# Tuning a minibinder against a DUF7344 protein

A leucine juts from a helix of our target, a DUF7344 domain-containing protein from Halobacteria, and the hydrophobic side chains of a 68-residue helical minibinder gather around it.

Target sequence: MSDEDTVEKHLSIIHHALRAARRRRVIQLMAERENKAISVRFLASQITAWEHDLPVEQATGEPYRNAYNALSQTHLPTLTDAGIIIYDSQRQVVSPGKNLQLAVLLVATNRPTVDILYEPDAQDEDESTESVNG

Starting binder sequence: SEERVLFNAIKEIQKDPFLKKILHYTVKQLAEGNGEFIEILKAIEKAIANGKVLTDAQVLELTRLILQ

Backbone model:
Amino acid sequence: MSDEDTVEKHLSIIHHALRAARRRRVIQLMAERENKAISVRFLASQITAWEHDLPVEQATGEPYRNAYNALSQTHLPTLTDAGIIIYDSQRQVVSPGKNLQLAVLLVATNRPTVDILYEPDAQDEDESTESVNG
Amino acid sequence: SEERVLFNAIKEIQKDPFLKKILHYTVKQLAEGNGEFIEILKAIEKAIANGKVLTDAQVLELTRLILQ
């Protein structure tokens, strides 16, 4: 019966999924590629390049493996639980979930309206720095 | 582009009753929050919730407000 309680639980899961910078980057990458299915390898390369300020061709080695493992073990399951993506762990492929477009809007509106050099004001991204092993 | 991505997101949300419902409760939870973005989200939710379909020009305007 409590439709509001069910929706609020669902919403809490979605907002939790949006707290990590890596997860927000996955959402952006999914949306930028016209919401096509994307390999976990591509996501790991793009995230590694983004985090280390490298050309994607240099996003290899231990930083890449760290990102890949964090994606497969933590971030992609979290996004899946929120309905933002569909994660095929056997094929290591990610496709859009039912909530992807809402996640795109929430990510865009959770950033200040400054130029492209803006760093987020909110420090509620501190949970993303708690990767288990680097 | 970021503008194209966000424009498409707003267009898709207004077509989906489930997403509109989630947006409604997002705005409700954020009602006590501060910031320009909350007001933009409220405006989007209000426009969509009234059963109106935003025109492409209206969606573009909202997109640009978010990104400015």

That leucine is the target's L105, and the site extends from its helix to the target's N-terminal helix. All structures and binding effects here are computed, and only experiments could confirm them. Each design adds a mutation to the reference, the best design so far.

## I48M

What happens when methionine replaces I48 in binder helix 3? I48M scores above the starting design and becomes the reference. Neither side chain keeps a steady contact with the target, so the contacts do not explain the gain.

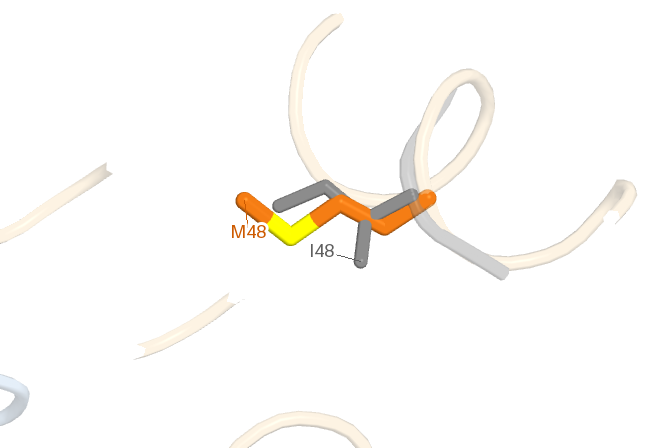
Close-up of I48M, with the old side chain gray and the new one orange; target residues, blue in these views, are too distant to appear. Dashes in these pictures mark polar contacts in a single prediction; the text counts only contacts that most of the models share.

## A9L

Can A9 in binder helix 1 grow into a leucine? A9L is predicted to be severely damaging. The alanine rests against the target's Q101 and V104, whereas the leucine design cannot be placed on the target with confidence. The helices may approach too closely here for much more than a methyl group.

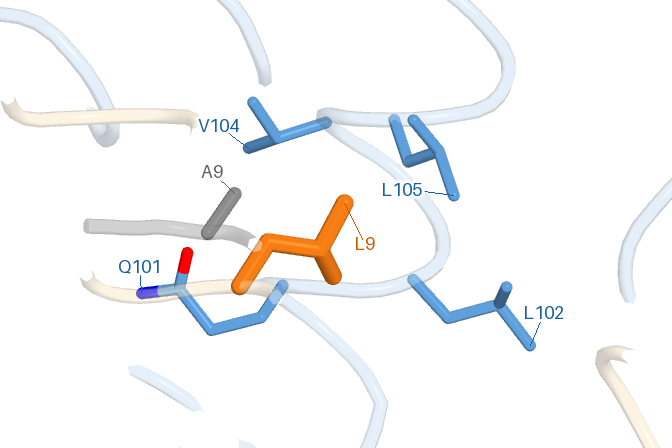
A9L beside target residues Q101, L102, V104 and L105.

## I66R

How does arginine fare in place of I66 in binder helix 4? I66R is expected to reduce affinity sharply. Isoleucine packs against the target's A108 and T109. Arginine instead hydrogen-bonds to the A108 backbone and brings its positive charge near the target's R111, while binder L6 and F18 lose contacts. Repulsion and lost packing probably outweigh the new bond.

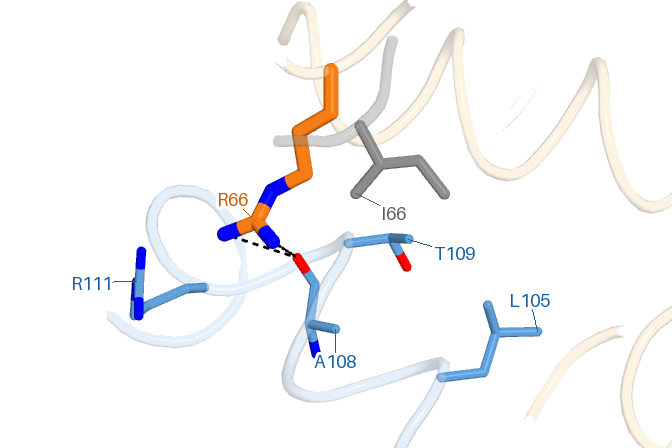
I66R with target residues L105, A108, T109 and R111.

## Q58E

Does a negative charge at Q58 in binder helix 4 matter? Q58E is predicted to be tolerated, with no clear change, and is not kept. Neither glutamine nor the similarly shaped glutamate steadily engages the target.

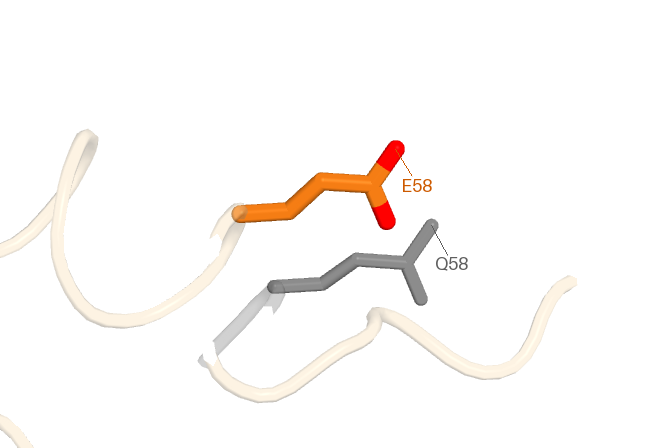
Q58E, with no target residue near enough to draw.

## Y25I

What if isoleucine replaces the aromatic Y25 in binder helix 2? Y25I is a poorer predicted binder. Tyrosine lies across the target's E4 and V7, but isoleucine reaches only V7. The broad ring seems better suited to covering this stretch of the N-terminal helix.

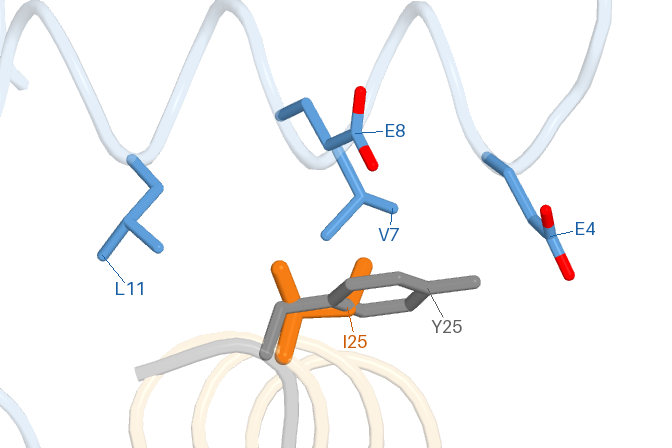
Y25I facing target residues E4, V7, E8 and L11.

## I13V

What does trimming a carbon from I13 in binder helix 1 do? I13V scores about level with the reference, which stays in place. Isoleucine touches the target's Q101, L102 and L105, and valine retains only L102. Binder F18 also leaves target K98, but binder T26 and Q29 pick up target H15 and L117, respectively, which may compensate.

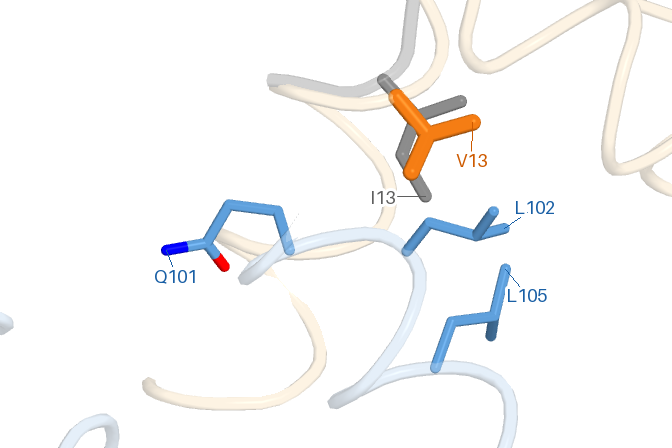
I13V next to target residues Q101, L102 and L105.

## I44L

Are isoleucine and leucine interchangeable at position 44 in binder helix 3? I44L scores below the reference. Isoleucine only grazes the target's L105, while leucine settles against it, so the contacts alone do not explain the loss. Moving the branch point might disturb the binder's own packing.

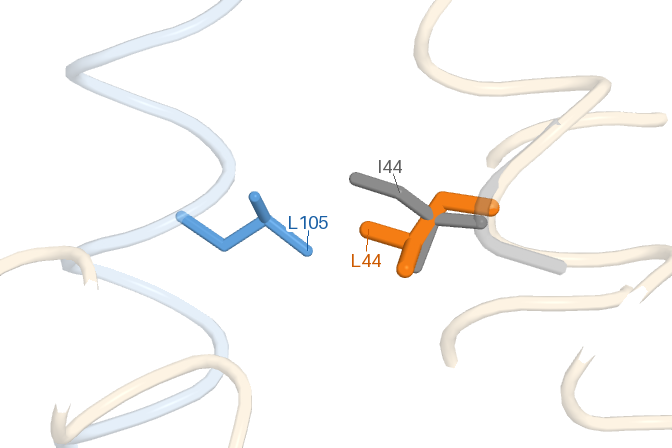
I44L alongside the target's L105.

## A9E

Would glutamate suit binder position 9? The A9E design is expected to be a much weaker binder. Alanine's fit against target Q101 and V104 gives way to a complex with no reliable arrangement. Since leucine and glutamate differ in polarity yet fare alike, size is the likely shared problem.

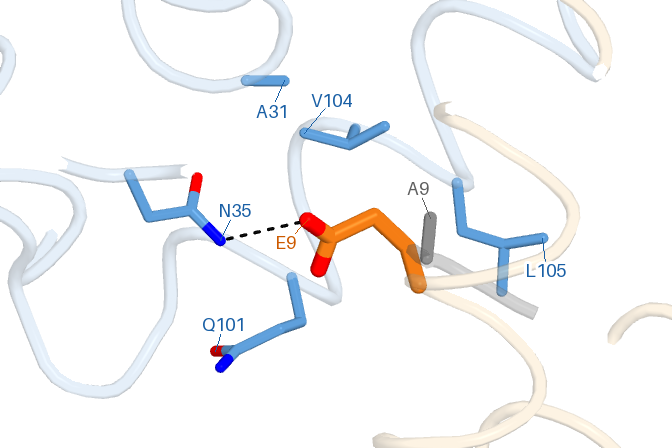
A9E among target residues A31, N35, Q101, V104 and L105.

## I13W

How does binder position 13 respond to tryptophan? I13W scores far below the reference. Isoleucine nestles among the target's Q101, L102 and L105, but with tryptophan no convincing binding mode emerges. Given that valine is tolerated, this space appears to accept a smaller side chain more readily than a bulky ring system.

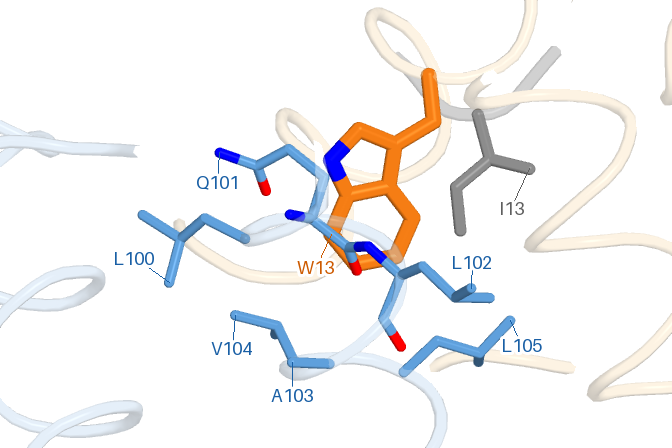
I13W laid onto the earlier design's pose, with target residues L100 through L105.

## K52E

What follows from reversing the charge of K52, in a binder loop? K52E is expected to enhance affinity greatly, and it joins I48M in the reference.

Neither lysine nor glutamate holds a steady target contact, yet the binder shifts on the target. Binder F18 gains target T6, and binder I22 gains target H10 and L11. Meanwhile, binder V5, F18 and Q29 let go of target E32, K98 and L11, respectively. The new seating against the N-terminal helix may underlie the gain, though how the loop mutation brings it about is unclear.

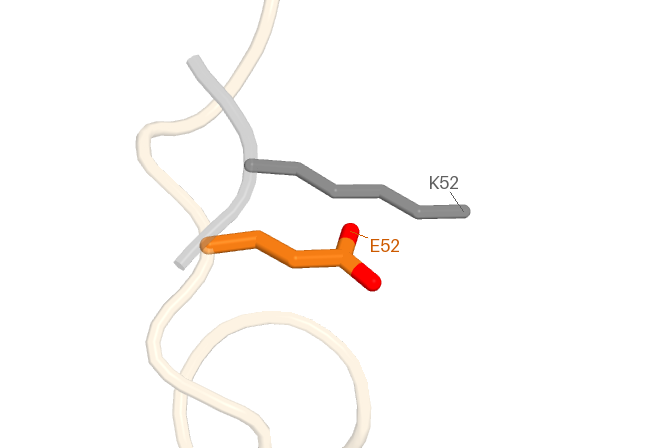
K52E, with the old binder laid onto the new pose and no target residue close enough to show.

## A9I

Can binder position 9 take isoleucine in this shifted arrangement? A9I is predicted to be highly damaging. Where alanine meets target Q101 and V104, isoleucine leaves the binder's placement uncertain. Every larger residue tried here behaves this way, strengthening the case for a tight space.

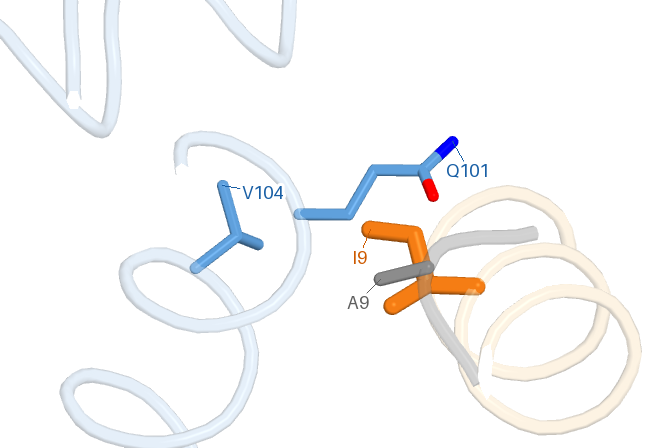
A9I with target residues Q101 and V104.

## L6Y

What does tyrosine do in place of L6 in binder helix 1? L6Y is a far poorer predicted binder. Tyrosine keeps leucine's contacts with target L105 and A108 and adds V104, while binder K21 and I66 gain target V7 and L105, respectively. These additions do not account for the drop, although the larger ring may crowd the interface.

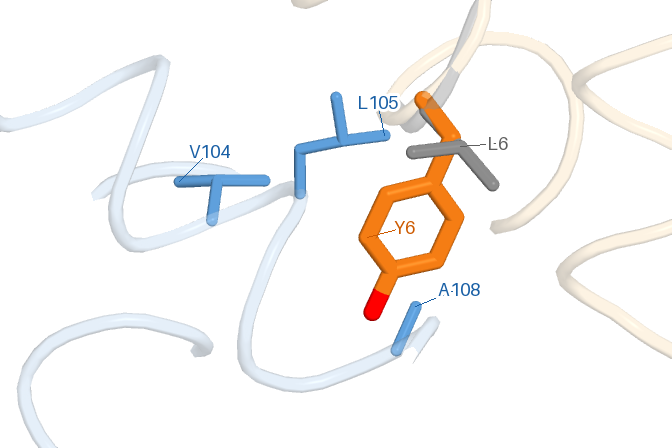
L6Y against target residues V104, L105 and A108.

## F18L

Does F18 in binder helix 2 need its ring? F18L is predicted to be tolerated but offers no advantage, so phenylalanine stays. The ring touches target T6 and H10, whereas leucine keeps only H10, and binder Y25 loses its packing against target E8. Those lost contacts seem to contribute little here.

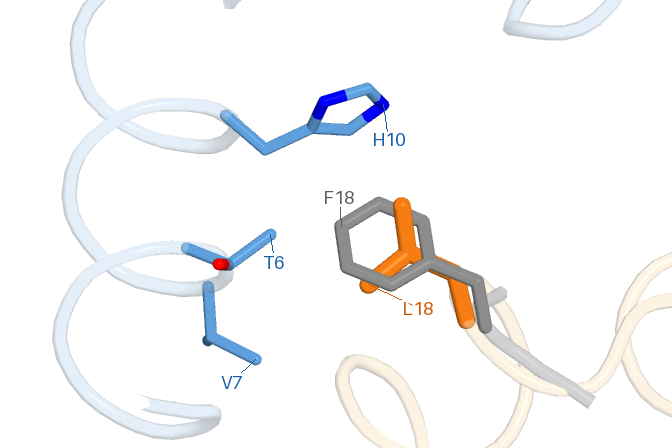
F18L near target residues T6, V7 and H10.

## G33Q

What if G33, in a binder loop, acquires a glutamine side chain? G33Q is expected to reduce affinity. Glycine has no lasting target contact, while glutamine brushes target I116, and binder K28 gains a salt bridge to target E4. The cost may instead lie within the loop, since glycine allows backbone angles that other residues resist.

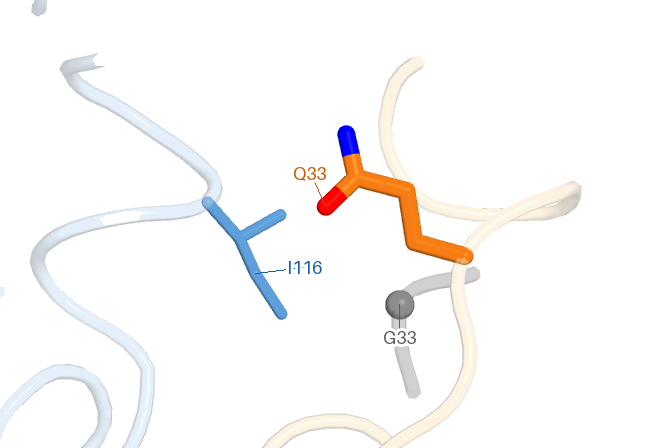
G33Q near the target's I116, with the old binder laid onto the new pose.

## I22D

How does aspartate fare in place of the hydrophobic I22 in binder helix 2? I22D is predicted to be advantageous and enters the reference alongside I48M and K52E.

Isoleucine contacts the target's V7, H10, L11 and L102. Aspartate gives up V7, stays against L11 and L102, and forms a hydrogen bond to H10. Elsewhere, binder Y25 gains target E4, and binder F18 loses target T6 and H10. Placing a carboxylate among leucines is usually costly, but the histidine offers a polar partner that may repay that cost.

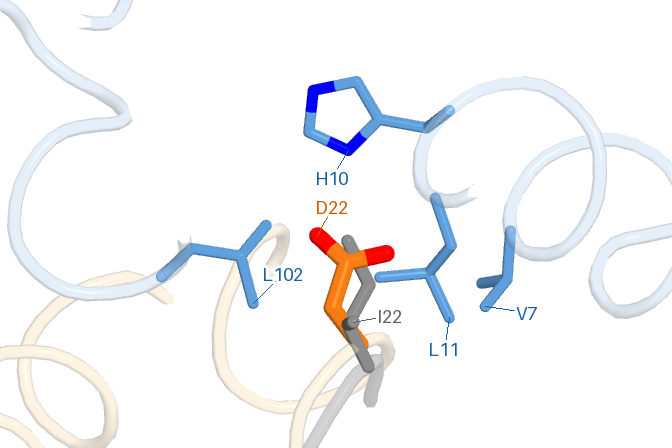
I22D among target residues V7, H10, L11 and L102.

## I66N

Could the compact, polar asparagine serve at binder position 66? I66N scores far below the reference. Isoleucine sits against target A108 and T109, while the asparagine design finds no dependable placement. As this residue is neither long nor charged, the result suggests that hydrophobic packing itself matters here.

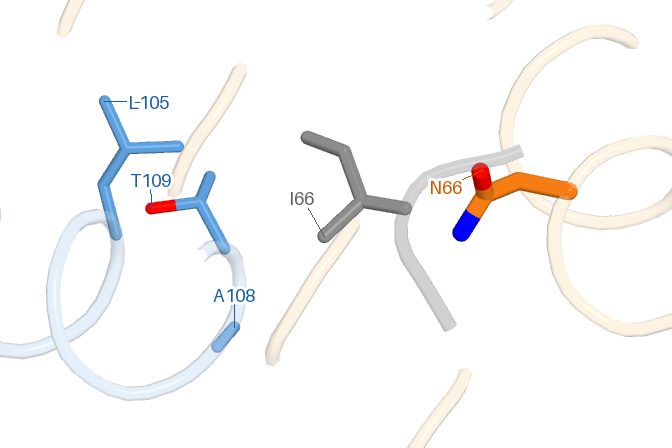
I66N laid onto the earlier design's pose, with target residues L105, A108 and T109.

## I66W

What about the large, hydrophobic tryptophan at the same position? The I66W design is expected to be a much weaker binder. Tryptophan keeps target A108, loses T109, and both touches L105 and hydrogen-bonds to its backbone. Binder Q68 gains a backbone hydrogen bond to target N110, but binder T26 loses target L105. Together with arginine and asparagine, this points to a need for isoleucine's shape as well as its hydrophobicity.

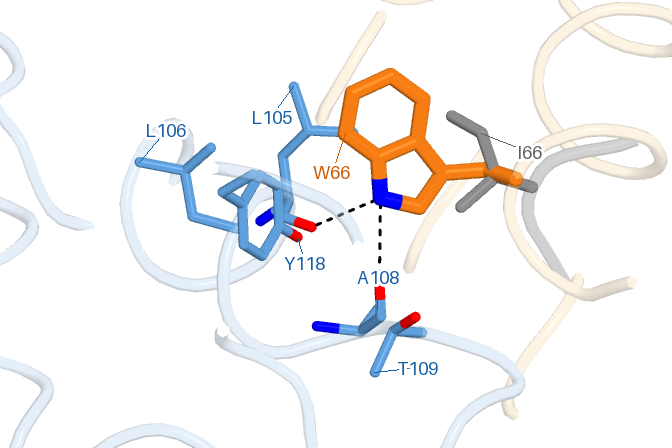
I66W with target residues L105, L106, A108, T109 and Y118.

## I48M+K52E+I22D

The best design overall carries I48M+K52E+I22D. It is a far better predicted binder than the starting design, and its interface is modelled with confidence.

Final binder sequence: SEERVLFNAIKEIQKDPFLKKDLHYTVKQLAEGNGEFIEILKAIEKAMANGEVLTDAQVLELTRLILQ

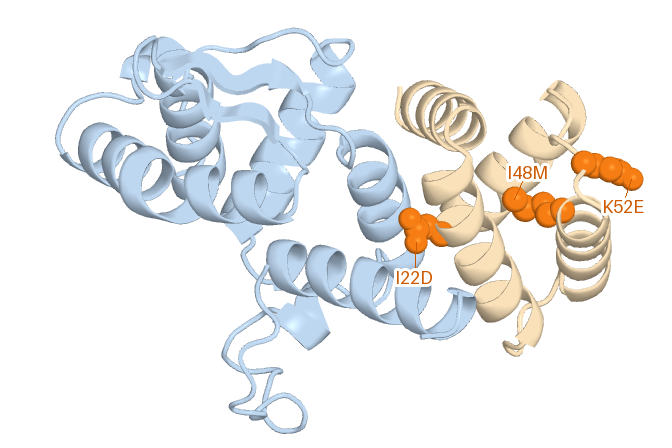
The whole final complex, with the target pale blue, the binder pale orange and the side chains that differ from the start as orange spheres.

## What this target wants from a binder

Along the target's helix from Q101 to T109, the predictions favor closely fitting aliphatic side chains: alanine at binder position 9, leucine at 6, isoleucine or valine at 13, and isoleucine at 66. Binder L23 and T26 add to the packing around target L105.

Against the target's N-terminal helix, they favor a more polar face. Binder D22 hydrogen-bonds to target H10, and binder Y25 spreads across target E4, V7, E8 and L11 while hydrogen-bonding to E8. Binder K21 and K28 form salt bridges with target D3 and E4, as binder E2 does with target R111 elsewhere in the site, though no mutation tests these pairs directly.

At the interface's edge and beyond, the predictions prefer G33, I44, M48 and especially E52 in the binder. They argue against extra bulk at binder positions 6, 9 and 13, against polar or oversized residues at 66, and against trading the ring at 25 for isoleucine.